A minibinder against ribosomal protein uS8

The target was the bacterial small ribosomal subunit protein uS8, or possibly one domain of it, a protein that binds ribosomal RNA.

Target sequence: MNDKVSDMITRIRNAYLAHKAEVLMPSTKLLASIAKVLVEEKYLKSSELLESPKPTLKLVLNYAGNMAAVSKLRRVSKPGSRIYKKGRELKPILSGMGIAILSTSKGIMTDRTARREKIGGEVLTELW

Starting binder sequence: SEKERKKKEQREFIKILKERLELVIKEAEENLKAGDMEDFDITLKRIRGSIKRIEKYERAILQ

In silico complex, binder last:
């Protein structure tokens, strides 16, 4: 399976549903960049690269007691059905309560950053 | 008690929502400084949505 973003989203979603403290997955630059944005936006508590025996990305989930910091996590662009948006086409997610994460020529960023930079990209996921 | 535990959890979640709101407020300030009034208006909609969500959880605590 070459859709590492879908795998990451599924692992995060399943980990929250099971109320796990953390989740592990093979590390890539793409996944590390997505994780960094999720931590900055307060959807994950932290991320860490573990080197042994292979590069592994450890994501610490964010909870308020038993309440998950992520209410919904949706895969948008998929292999075979890629979704691209221009910065101006980006609308606030759920009336401003959520974010979208995009892959752009300037890197992985939120819909807010992409709109401010006036840059378009592939919409990877939406969450709140 | 169980009720007080749930209120504590909801207060902690509100703190997370407020941290996210602070990120959006910072962007609104940047858009205003840059004179990007269309983007400022959109960011105001994001702020309004975040506040509505926070208010929903605050009302739940009072019940």
């Amino acid at each position: 399976m070459n859709d590492k973003v879908s795998d990451m989203i599924t692992r995060i979603r399943n980990a929250y549903l099971a109320h796990k403290a953390e989740v592990l997955m093979p590390s890539t630059k793409l996944l590390a960049s997505i994780a960094k944005v999720l931590v900055e936006e307060k959807y994950l508590k932290s991320s860490e690269l573990l080197e042994s025996p292979k590069p592994t990305l450890k994501l610490v989930l964010n909870y308020a007691g038993n309440m998950a910091a992520v209410s919904k996590l949706r895969r948008v662009s998929k292999p075979g059905s890629r979704i691209y948006k221009k910065g101006r086409e980006l609308k606030p997610i759920l009336s401003g309560m959520g974010i979208a994460i995009l892959s752009t020529s300037k890197g992985i960023m939120t819909d807010r950053t992409a709109r401010r930079e006036k840059i378009g990209g592939e919409v990877l996921t939406e969450l709140w | 008690s169980e009720k007080e535990r749930k209120k504590k959890e909801q207060r902690e979640f509100i703190k997370i929502l407020k941290e996210r709101l602070e990120l959006v407020i910072k962007e609104a300030e940047e858009n205003l400084k840059a004179g990007d009034m269309e983007d400022f208006d959109i960011t105001l909609k994001r702020i309004r949505g975040s506040i509505k969500r926070i208010e929903k959880y605050e009302r739940a605590i009072l019940q």

The site on the target ran from E41, K42 and Y43 and the A64–A69 loop, past S71, W128 and the P92–M97 loop, to a helix bearing D111, R112, R115 and R116. The 63-residue binder laid two helices across it. All complexes were modeled and all outcomes predicted, with nothing measured. Each candidate was built on, and compared with, the best design so far, called the reference. Replacements always refer to the binder.

1. The first candidate combined R20K and E27R in helix 1. R20 had hydrogen-bonded to the target backbone at K42 and A69 and rested against K42 and Y43, while E27 formed salt bridges with the target's R112 and R116. In silico, the pair lowered affinity, and the reference stood. No reliable pose emerged. Lysine offers fewer hydrogen bonds than arginine, and R27 would face like charges, so either could have been responsible.

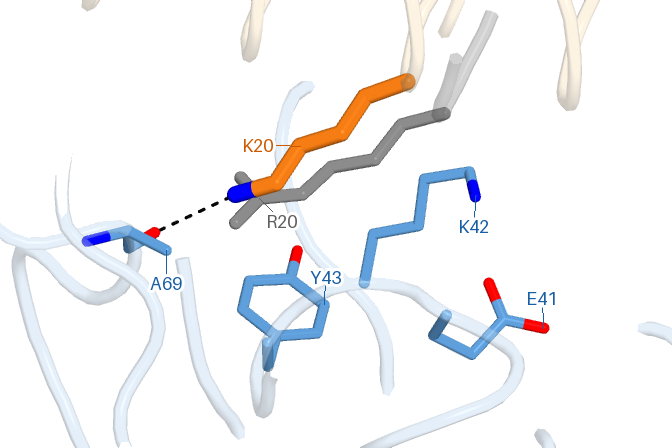
R20K near target E41, K42, Y43 and A69, with the old side chain gray, the new one orange and target residues blue. Only one of the repeated predictions is pictured each time, with dashes for its possible hydrogen bonds; a bond that most other predictions lack is treated as absent in the text.

2. Next came E19D and R46E. E19 had grazed the target's K42, and R46, in helix 2, lay against P92, G96 and R112 and paired with D111. Modeled binding appeared essentially unaffected, so the reference was retained. D19 settled against K42. E46 kept the packing and, although close to the like charge of D111, paired with R115, which binder D39 released. Binder S50 gained a hydrogen bond to the target's G96 backbone. Gains and losses probably canceled.

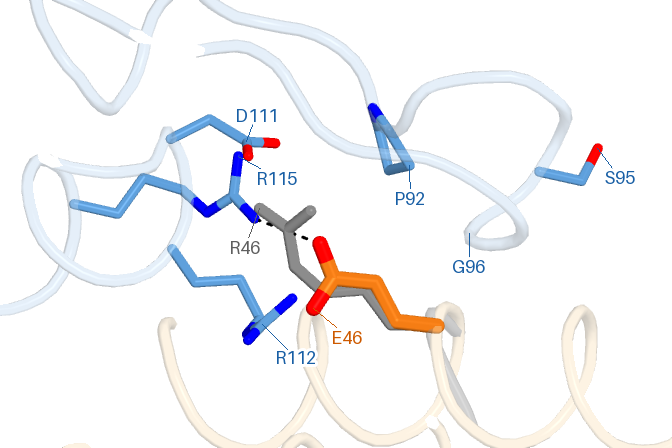
R46E among target P92, G96, D111, R112 and R115.

3. E9D and L23I both fell in helix 1. E9 had touched the target's G65 and N66, hydrogen-bonding to the N66 backbone, and L23 leaned on E41. The binder ended up with far better predicted binding and became the reference. D9 kept the hydrogen bond and the G65 contact, whereas I23 only brushed the target. Binder E12 lost a hydrogen bond to G65, and R46 its contact with G96. These contacts did not explain the gain, though a shorter acid may hold the loop at less cost in flexibility.

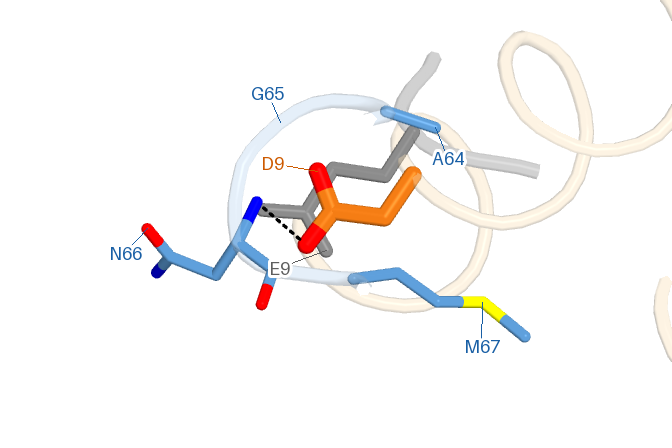
E9D beside the target loop from A64 to M67.

4. This candidate carried I16V, R20E and D39E. I16 had skimmed the target around A64, R20 made its backbone hydrogen bonds, and D39 paired with the target's R115. Computed affinity fell sharply, and the candidate was dropped without a dependable pose. R20E was the likeliest cause, since glutamate cannot donate hydrogen bonds to backbone carbonyls, but it was not tested alone.

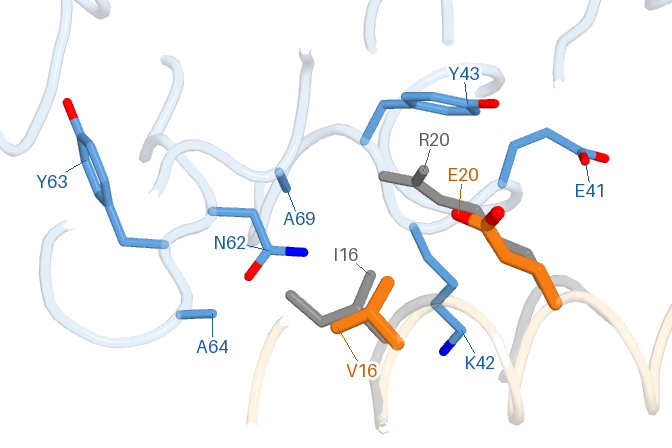
R20E and I16V laid onto the reference pose, near target K42, Y43, A64 and A69.

5. R20I was paired with Y57L, which replaced a helix 2 ring resting on the target's M67. In the model, binding appeared severely impaired, and the reference stayed. The binder could not be placed with confidence. Isoleucine lacks the reach and polar tip of R20, and leucine might also have covered M67 less well.

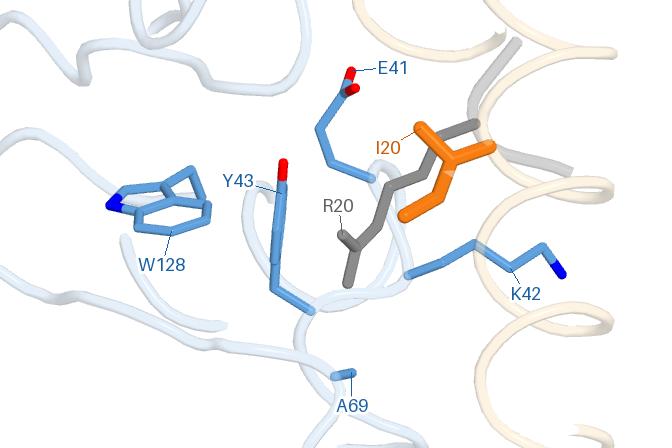
R20I near target E41, K42, Y43 and A69.

6. D39A and R53A trimmed helix 2. D39 had paired with the target's R115, while R53 hydrogen-bonded to S71 and lay over M97 and W128. Predicted binding ended up worse, and neither replacement was kept. A39 made no lasting contact, A53 reached only M97, and binder I42 slipped off the target's P92. Helix 2 probably lost some grip at both places.

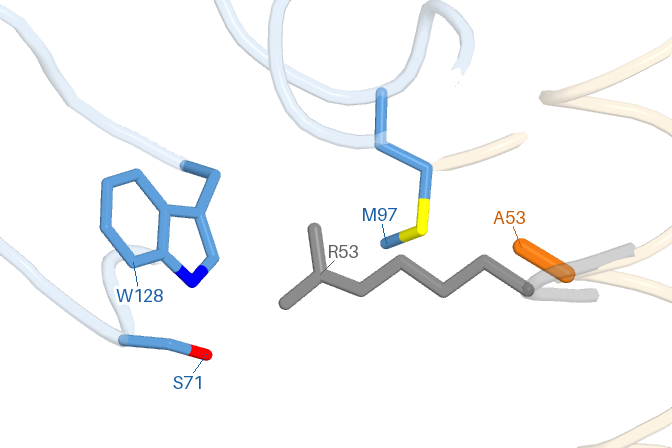
R53A facing target S71, M97 and W128.

7. F13I, I42N and G49N were made together. F13 had covered the target's A64, M67 and A69, I42 sat against P92 and R115, and G49 lay just within reach of S95–M97. In silico, affinity dropped steeply, leaving the reference unchanged and the pose unresolved. Branched isoleucine may have fitted the loop poorly, while the asparagines could have removed nonpolar contact at 42 and crowded the target at 49.

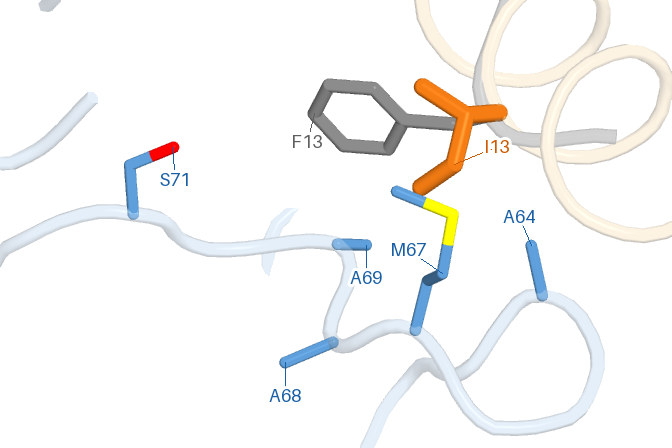
F13I against target A64, M67 and A69.

8. Q10K came with I23L, a return to the starting residue. Q10 had grazed the target's M67, and I23 had brushed E40–K42 and R112. Modeled binding appeared enhanced, and this became the reference. K10 made no persistent contact, but L23 again rested on E41. Binder E19 also met the target's K42, and D39 gained a salt bridge with K118. Leucine may simply fit better, which would point to D9 as the source of the earlier gain, though neither was isolated.

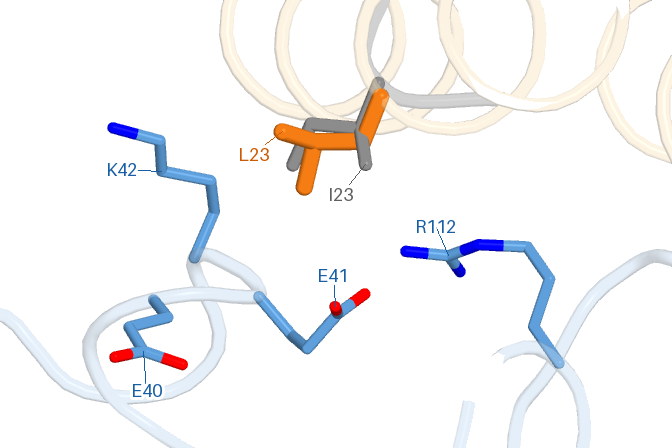
I23L near target E40, E41, K42 and R112.

9. R20K was now combined with V24I. R20 still held the target backbone at K42 and A69, and V24 lightly touched R112. The binder ended up with much weaker predicted binding and was set aside, with no trustworthy pose. As both lysine candidates had suffered, positive charge alone seemed insufficient at 20. The forked guanidinium group probably mattered.

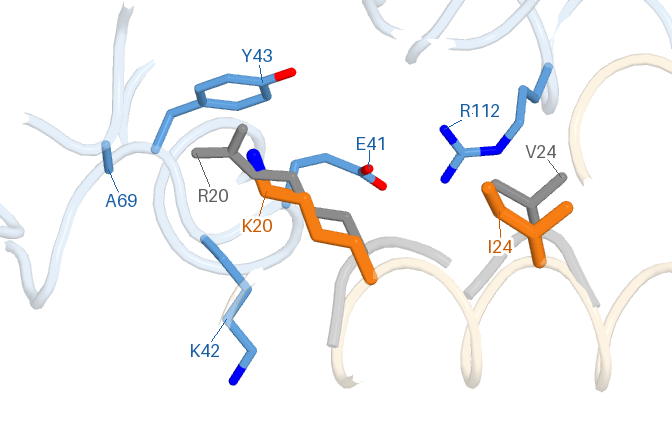
R20K and V24I near target K42, Y43, A69 and R112.

10. E27L, D36L and R46I each replaced a salt-bridging residue. Their target partners had been R116 for E27, K118 for D36 in the binder's loop, and D111 for R46. Computed affinity was far lower, and the reference remained. No convincing pose was found. Since E46 had been tolerated, losing the D111 pairing alone seemed a less likely cause than stripping so much charge from a polar patch.

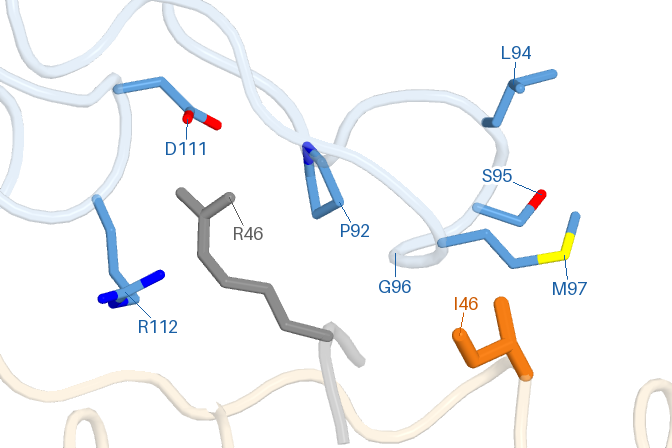
R46I laid onto the reference pose, near target P92, G96, D111 and R112.

11. This candidate joined F13M with R53Y. F13 had covered the target's A64, M67 and A69, and R53 touched M97 and hydrogen-bonded to S71. Binding appeared about unchanged in the model, so the reference was kept. M13 preserved the same contacts, and Y53 stayed on M97 without the hydrogen bond. Flexible, nonpolar methionine could apparently stand in for the ring, and the bond to S71 seemed dispensable in this setting.

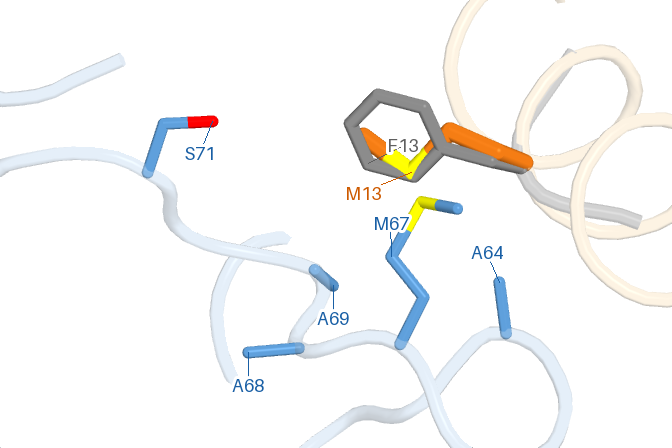
F13M against target A64, M67 and A69.

12. E12I and F13V altered neighbors, E12 having touched the target's A64 and F13 the patch of A64, M67 and A69. Predicted binding ended up far worse, with no secure pose, and both were discarded. Valine was probably too short to span what methionine had reached, and adjacent β-branched residues may also have weakened the helix.

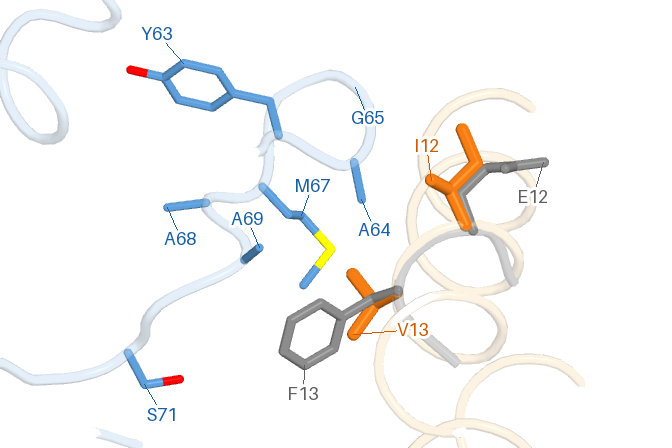
F13V and E12I near target A64, G65, M67 and A69.

13. R20Y and D39S replaced the arginine bonded to the target's K42 and A69 backbone and the aspartate paired with R115 and K118. In silico, affinity declined greatly, and the reference held. The pose was uncertain. A rigid ring could hardly copy arginine's hydrogen bonds, and serine would have given up the salt bridges as well.

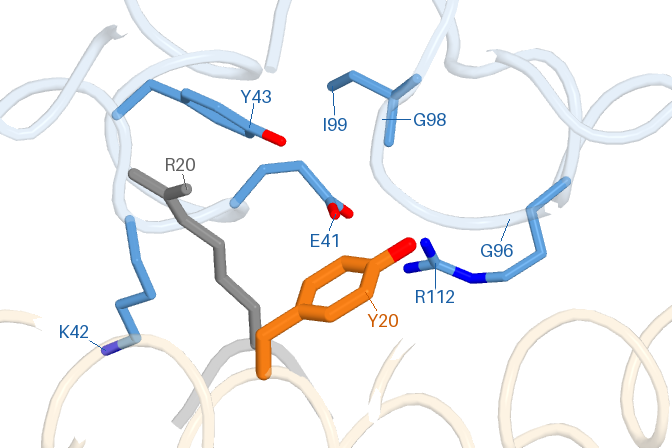
R20Y laid onto the reference pose, near target E41, K42, Y43 and R112.

14. F13Y and R20V changed the ring on the target's A64–A69 loop and the arginine beside K42 and Y43. Modeled binding appeared badly impaired, and the candidate, lacking a credible pose, was not kept. Losing R20 could have accounted for this, so the result said little about tyrosine at 13.

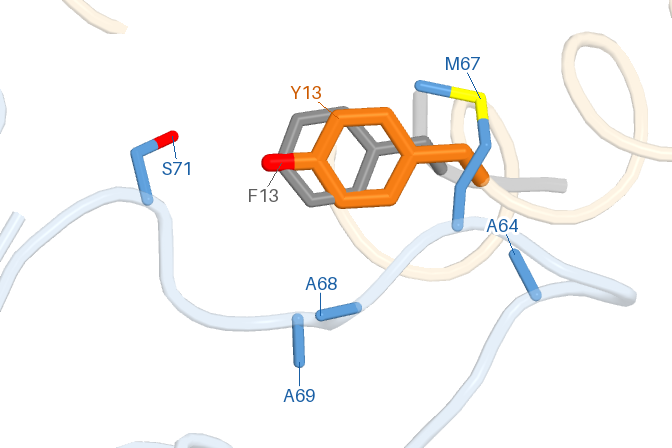
F13Y against target A64, M67 and A69.

15. D9L was tried with G49S. D9 had touched the target's G65 and hydrogen-bonded to the N66 backbone, and G49 lay close to S95–M97. The binder ended up far weaker by prediction, so the reference continued. No firm pose resulted. Leucine's side chain cannot hydrogen-bond, and even serine might have crowded the target loop.

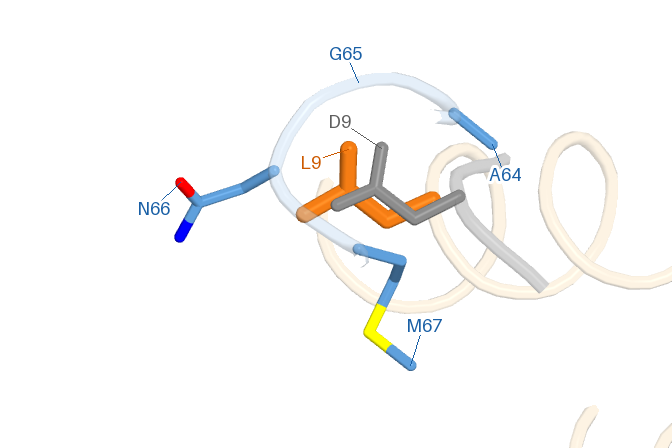
D9L beside the target loop from A64 to M67.

16. E27W and R53L followed. E27 had lain against the target's R112 and R116, pairing with the latter, while R53 met S71 and M97. Computed affinity fell a long way, and neither was carried forward. The placement was unreliable. With tyrosine tolerated at 53, suspicion fell more on exchanging the acid at 27 for a bulky ring.

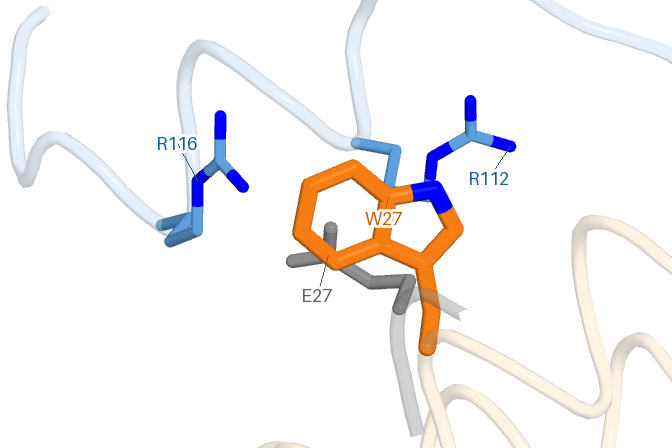
E27W facing target R112 and R116.

17. E12Y, I16H and R20Y lay along one face of helix 1. E12 and I16 had both touched the target's A64, and R20 held the backbone at K42 and A69. In the model, binding appeared greatly reduced, and the reference stood. No pose could be trusted. The loss of R20 was again a plausible cause, perhaps compounded by crowding near A64.

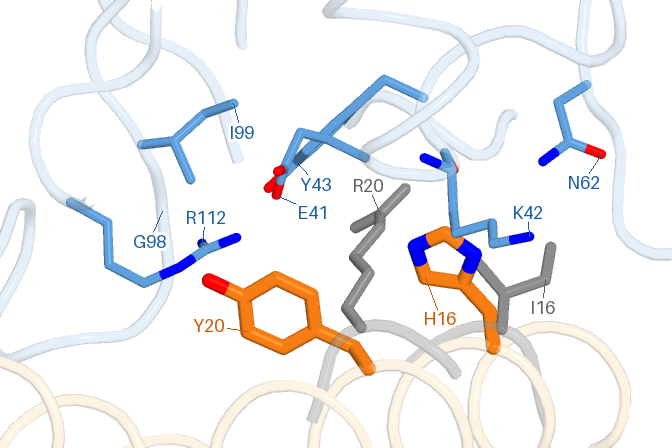
R20Y and I16H laid onto the reference pose, near target K42, Y43 and N62.

18. This candidate combined E12D, E30I and E58H. E12 had touched the target's A64, while E30 and E58 had no stable contact in the reference. Predicted binding ended up better, and all were kept. D12 stayed on A64, I30 now leaned on the target's R116, and H58 made no steady contact. Binder S50 lost a hydrogen bond to the G96 backbone. Isoleucine against the aliphatic stem of R116 may have helped, but the credit could not be divided.

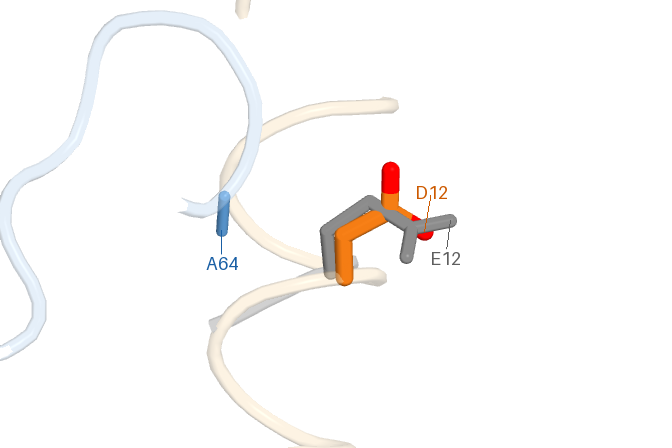
E12D beside target A64.

Candidate 18 was the best overall, with a confidently modeled interface and far better predicted binding than the start. It carried E9D, Q10K, E12D, E30I and E58H.

Final binder sequence: SEKERKKKDKRDFIKILKERLELVIKEAEINLKAGDMEDFDITLKRIRGSIKRIEKYHRAILQ

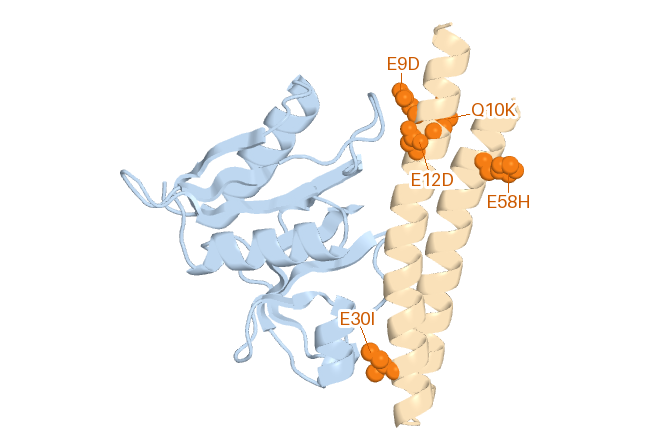
The final complex, with the target pale blue, the binder pale orange and side chains differing from the start as orange spheres.

The predictions favored, most consistently, arginine at binder position 20, hydrogen-bonded to the target backbone at E41, K42 and A69. Every candidate lacking it fared worse, although each had other replacements too. Along the target's A64–A69 loop, they favored aspartate at 9 and 12 and phenylalanine or methionine at 13. The target's basic helix was best met by the binder acids E27 and D39, with I30 and I42 supplying nonpolar contact and L23 resting on nearby E41. Binder R46 and R53 contributed contacts but showed some latitude, and Y57 covered the target's M67. The models argued against β-branched residues at 13, uncharged or basic residues at 27, leucine at 9 and enlarging G49, though all these cautions came from combined replacements.